# Substitutions in a minibinder against a *Pseudomonas* nuclear transport factor 2 family protein

The target is a nuclear transport factor 2 family protein from *Pseudomonas*.

Target sequence: MTLKEQIQAVEDALAAAMSKKNSAEIASLYAVDARLMPHGVPTLSGRTAIQGFFDQAFNMGIVGGKFTALEVEGTDDEASEIGSFELFVETSPGIRGTAEKGRYFVMWKRVEGQWLLFRDIINSDENSN

Starting binder sequence: MEEESEEAVEAREALRYIVRRIRRGMEGGSAATRVYFLRIYKKVVEPKIEEVSEPDREFFRKAFEELEEAVERRR

Predicted complex (target, then binder):
Amino acid sequence: MTLKEQIQAVEDALAAAMSKKNSAEIASLYAVDARLMPHGVPTLSGRTAIQGFFDQAFNMGIVGGKFTALEVEGTDDEASEIGSFELFVETSPGIRGTAEKGRYFVMWKRVEGQWLLFRDIINSDENSN
Amino acid sequence: MEEESEEAVEAREALRYIVRRIRRGMEGGSAATRVYFLRIYKKVVEPKIEEVSEPDREFFRKAFEELEEAVERRR
């Protein structure tokens, strides 16, 4: 697999964990010392804070996401990614829609053969005209 | 005695569902995180509020304003 395909596979695992609302599984895809930086939110440091962010997403009705790697560059053990995302909400039982779209930048590191999110910056761009 | 359109009925039910869901999820997390996710919902809720008739429109405007205030107030 190419580097981009390897990174996309982890993004797909993240989406799968979100569809299960498994915030512990989501947090395990992040490095132990990862940083998550949503717009307007103080930096979330470490797996516990990141898990809490996704717990709150699910508590408030986020039901999934889709994450697409657009550009990936790196080495065997470090990578950078520019990607796009969609977040989904349930608007009635069994009916979902896209509530948010945006872009993100992620620095990755490979730890014991596993690609982990290391620095994750989120930018919502649905209003960018 | 106002006749309701199918769209107005569907919008009312969606609003009821969304507001209940947000209320259940307001506990825990930081205020900033709650504001972050509430703003995502605003993009869905505001158009639907315009699809319902009075007095439901005013009811849901107030309900959502109260959610916004509560989220911003709590630490």

All structures and rankings here come from computed predictions, not from measurements of binding.

## Round 1: I18N+R21Y

In the binder's first helix, Ile18 rests against target Thr91, while Arg21 touches target Gly61 and lies near the target's similarly charged Lys21. The double substitution ranks worse than the start, which remains the current lead.

Asn18 and Tyr21 form hydrogen bonds to the target backbone at Thr91 and Phe58, respectively, but binder Tyr41 loses its bond to the backbone of target Met60. New hydrogen bonds need not improve an interface, and this round cannot separate the two effects.

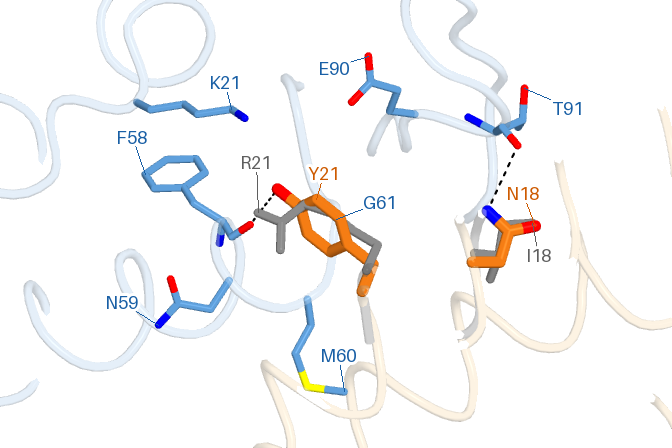
R21Y and I18N, with old side chains in gray, new ones in orange, and target residues including Lys21, Phe58, Gly61 and Thr91 in blue. In every panel, a dashed line is a polar contact in that particular model; the description keeps to bonds found in a majority of the models.

## Round 2: L38M

Leu38, in the binder's second helix, only grazes target Met60. Methionine leaves the ranking essentially unchanged and is not kept. Its contact is just as marginal, which probably makes the two hydrophobic side chains interchangeable.

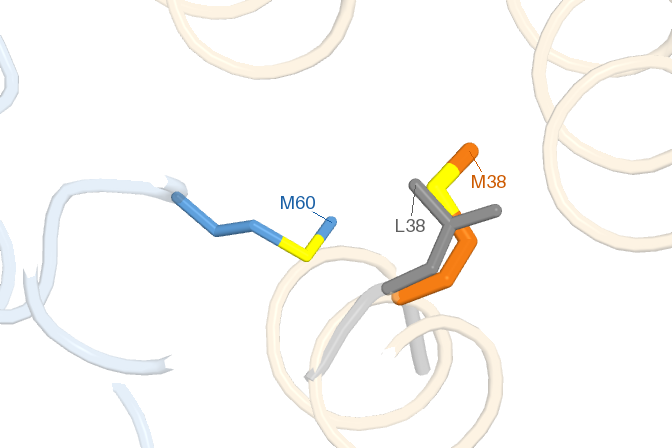
L38M beside target Met60.

## Round 3: G29P

Gly29 lies in a binder loop, just within reach of target Gln56. Proline brings a predicted loss and is dropped.

The contact stays faint while others rearrange, with binder Phe37 leaving target Gln56 and binder Arg34 leaving target Met60. The loop may need backbone angles that glycine adopts most easily.

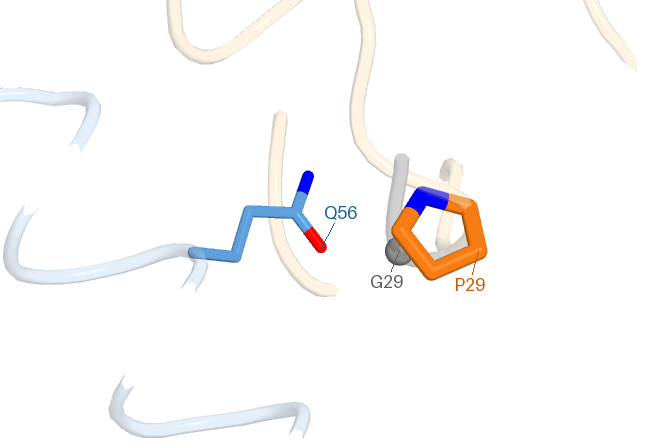
G29P beside target Gln56.

## Round 4: G29A

The same glycine, at the fringe of target Gln56, now becomes alanine. This design also ranks worse than the current lead, so Gly29 stays.

Ala29 settles against Gln56, which gains hydrogen bonds with binder Ser30 and Thr33 but loses one with binder Gly25. Binder Arg34 and Phe37 give up the same contacts as with proline, suggesting that even a methyl group disturbs how the adjoining helix sits.

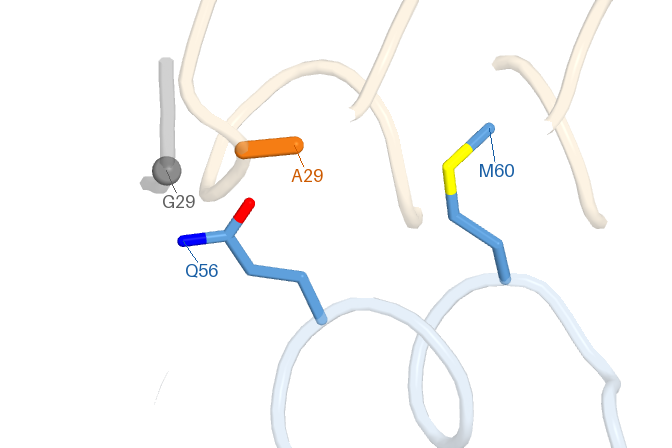
G29A with target Gln56 and Met60.

## Round 5: K43L

Lys43, in the binder's second helix, forms a salt bridge with target Glu100. Leucine ranks about level with the current lead and is not adopted. It lies against target Ala99 and Glu100, so added packing may offset the lost charge pair.

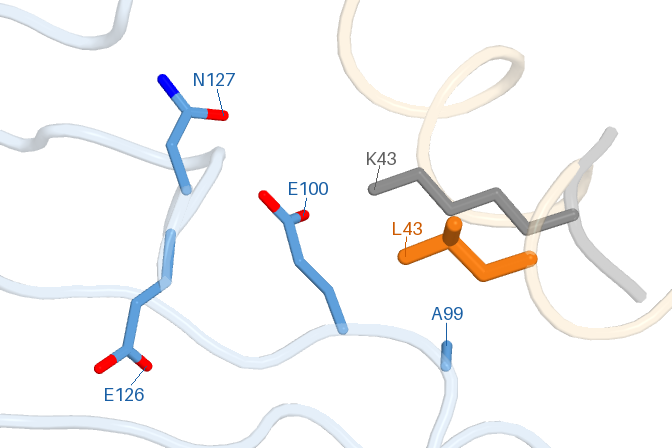
K43L with target Ala99, Glu100, Glu126 and Asn127.

## Round 6: A14G

Ala14, in the binder's first helix, brushes target Thr91. Glycine makes no appreciable difference to the ranking, and the current lead stands. The contact remains slight, so alanine's methyl group apparently contributes little.

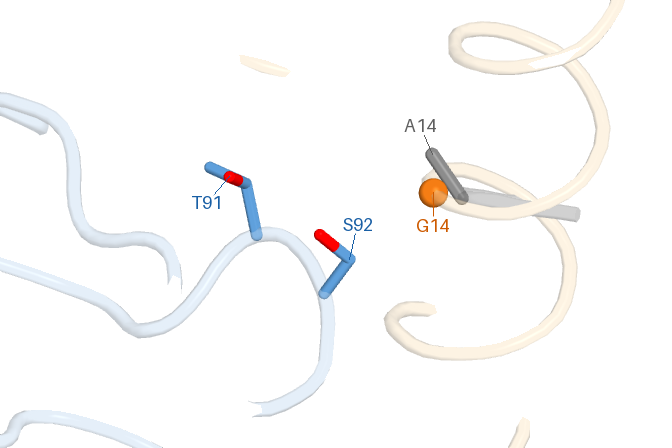
A14G near target Thr91 and Ser92.

## Round 7: Y17F+R34K

Binder Tyr17, in the first helix, lies along target Glu90 through Pro93 and hydrogen-bonds to Glu90. Binder Arg34, in the second, touches target Gln56 and Met60. The pair yields a predicted gain and becomes the current lead.

Phe17 and Lys34 keep the same packing partners, although the bond to Glu90 disappears with the hydroxyl. The ring seems sufficient at position 17, but the contacts do not explain the gain, and neither substitution can be credited alone.

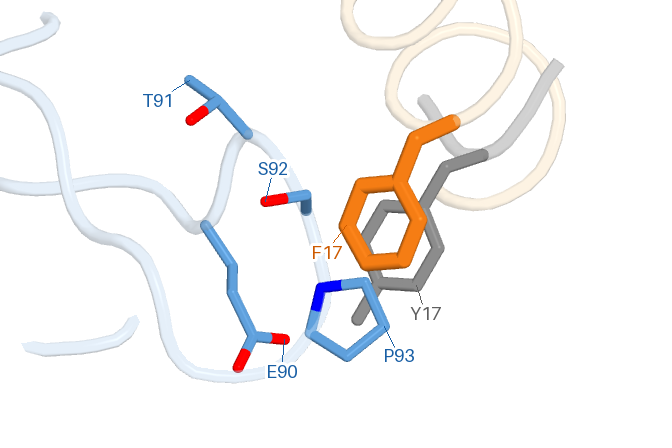
Y17F with target Glu90, Thr91, Ser92 and Pro93.

## Round 8: A14S

Binder Ala14, with its glancing contact to target Thr91, next becomes serine. The design ranks better, and Ser14 is carried forward.

Serine hydrogen-bonds to the Thr91 backbone. Its hydroxyl, which alanine and glycine both lack, plausibly explains the gain. Binder Arg39 may also contribute, through a new salt bridge to target Glu100 and a hydrogen bond to target Ser124.

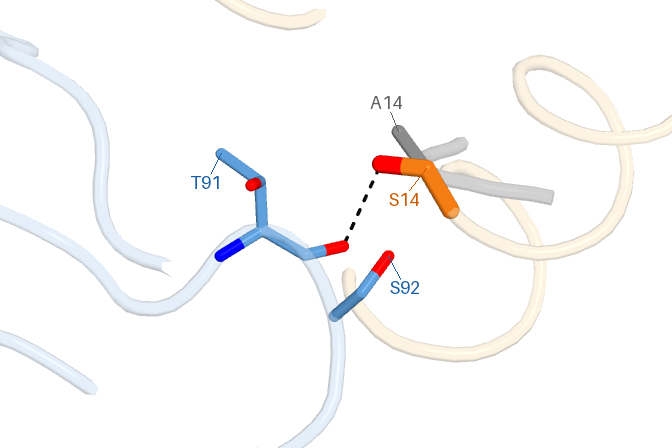
A14S near target Thr91 and Ser92.

## Round 9: F37A

From the binder's second helix, Phe37 nestles among target Phe53, Gln56, Ala57, Met60 and Ile62. Trimming it to alanine produces a predicted loss, so phenylalanine stays. Ala37 reaches only Met60, probably leaving this largely hydrophobic patch poorly filled.

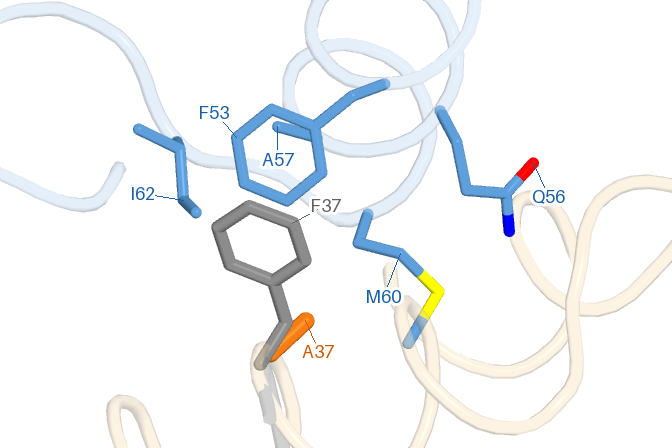
F37A with target Phe53, Gln56, Ala57, Met60 and Ile62.

## Round 10: Y41M

One helical turn along, binder Tyr41 contacts target Met60 and Val89 and hydrogen-bonds to the Met60 backbone. Methionine ranks better and joins the current lead.

Met41 retains only Val89, which binder Val44 now touches too, while binder Arg39 loses its links to target Glu100 and Ser124. A flexible nonpolar chain may fit more comfortably against Val89, though the contacts alone do not account for the gain.

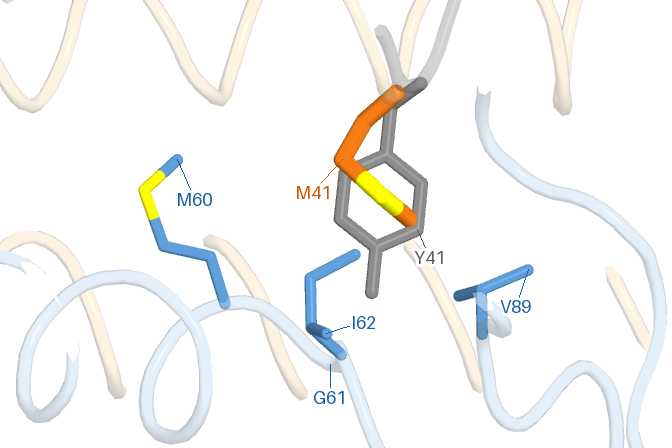
Y41M with target Met60, Gly61, Ile62 and Val89.

## Round 11: K48L

Lys48, farther along the binder's second helix, leans on target Thr91. With leucine the ranking holds steady, and the current lead is retained. Leu48 makes no persistent target contact, which suggests that the lysine's contact is dispensable.

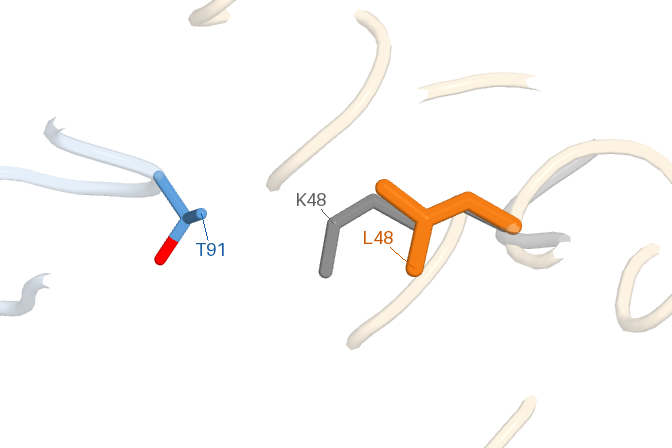
K48L near target Thr91.

## Round 12: F37T

Binder Phe37, still seated among target Phe53, Gln56, Ala57, Met60 and Ile62, changes to threonine. The result is a predicted loss, and the substitution is discarded. Like alanine, threonine touches only Met60 and appears too small to replace the ring.

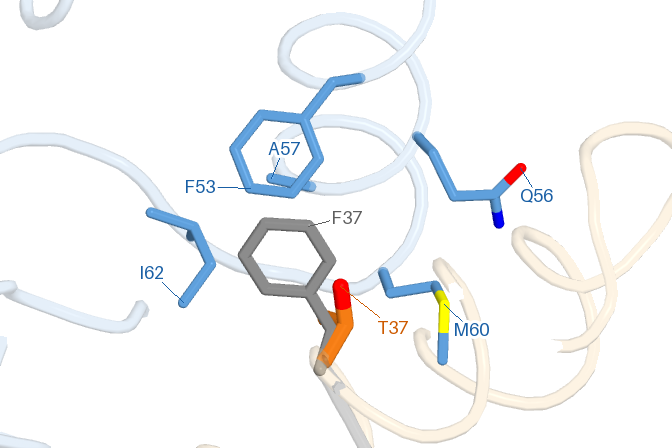
F37T with target Phe53, Gln56, Ala57, Met60 and Ile62.

## Round 13: R21Y

In the current lead, binder Arg21 remains near target Lys21, but now touches target Met60 and forms a salt bridge with target Glu90. Tyrosine ranks far worse and is rejected.

Tyr21 contacts only target Gly61. The likely cost is the loss of a long, flexible, charged side chain that can reach polar partners. This substitution may also have contributed to the loss in round 1, although the background differs.

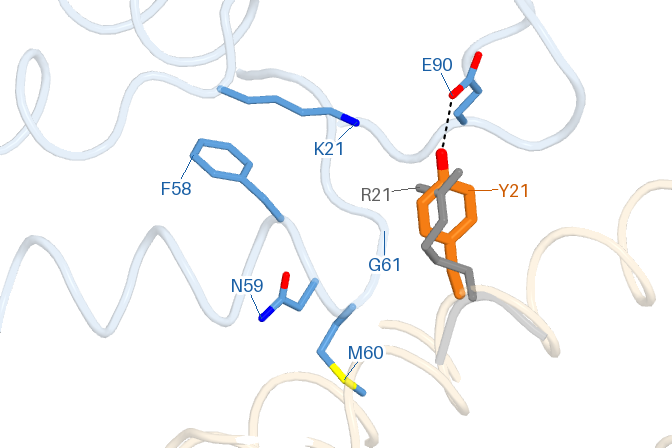
R21Y with target residues including Lys21, Met60, Gly61 and Glu90.

## Round 14: I22Y+F37H

Ile22, in the binder's first helix, scarcely reaches target Met60, while binder Phe37 occupies its patch between target Phe53 and Ile62. Replacing both causes a large predicted loss, leaving the current lead in place.

Tyr22 makes fuller contact with Met60. His37 keeps target Phe53, Ala57 and Met60 but misses Gln56 and Ile62. A smaller, more polar ring probably suits this patch poorly, in line with the other losses at position 37, but Tyr22 may share responsibility.

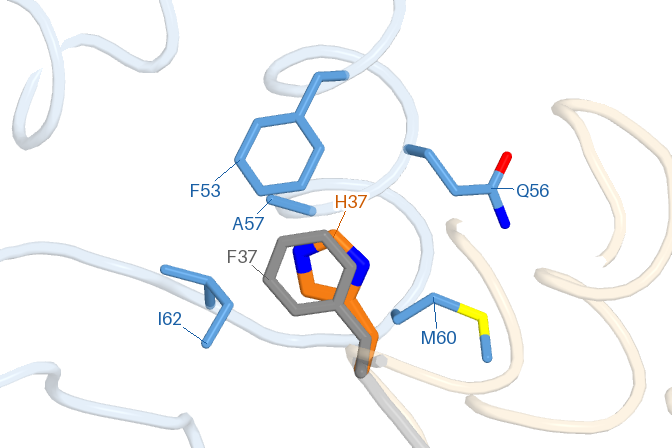
F37H with target Phe53, Gln56, Ala57, Met60 and Ile62.

## Round 15: K34V

Binder Lys34 touches target Gln56, having lost target Met60 in round 10. Valine gives a predicted gain and is kept.

Val34 meets both Gln56 and Met60, and binder Arg39 regains its salt bridge with target Glu100. A compact hydrophobic group may suit the surface of Met60 better than a mobile, charged one.

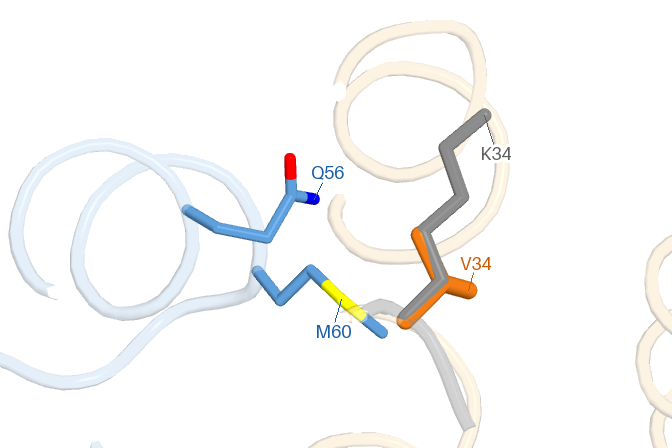
K34V with target Gln56 and Met60.

## Round 16: V19M+F59H

Val19 and Phe59, in the binder's first and third helices, have no lasting contact with the target. The variant ranks about even with the current lead and is set aside. Neither new residue engages the target, which is consistent with the unchanged ranking.

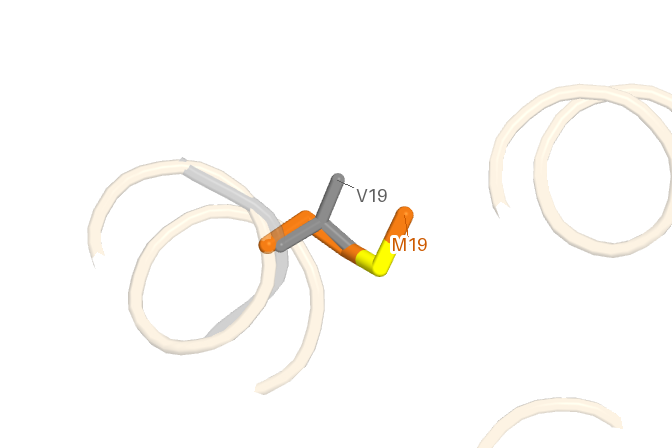
V19M, with no target residue close enough to be drawn.

## The resulting design

The best design is the one from round 15, which differs from the start by A14S+Y17F+R34V+Y41M. It ranks far better than the start, and its interface is predicted with confidence.

Final binder sequence: MEEESEEAVEARESLRFIVRRIRRGMEGGSAATVVYFLRIMKKVVEPKIEEVSEPDREFFRKAFEELEEAVERRR

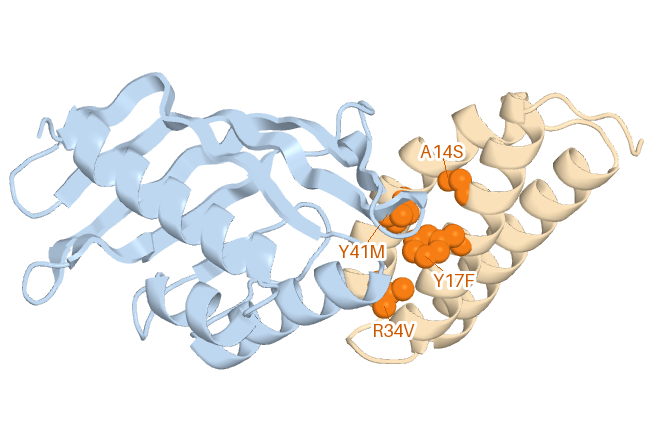
The final complex, with the target in pale blue, the binder in pale orange and the side chains that differ from the start as orange spheres.

## What this target wants from a binder

The predictions favor a large hydrophobic ring at binder position 37, covering target Phe53, Ala57, Met60 and Ile62, with binder Thr33 and Tyr36 alongside. Nearby they prefer nonpolar side chains: valine at 34 against target Met60, and methionine at 41 against target Val89. Binder Ile40 and Val44 extend this face to target Ala99, while binder Arg39 and Lys43 pair with target Glu100, although leucine serves about as well at 43.

On the binder's first helix, the favored design has a small hydrogen-bonding residue at 14 for the backbone of target Thr91, and an aromatic ring at 17 along target Glu90 through Pro93. It keeps arginine at 21, whose modelled partners vary and, in the final complex, include the backbone of target Phe58 and Asn59.

The predictions argue against small or polar residues at binder position 37, tyrosine at 21, and proline or alanine in place of the loop's Gly29.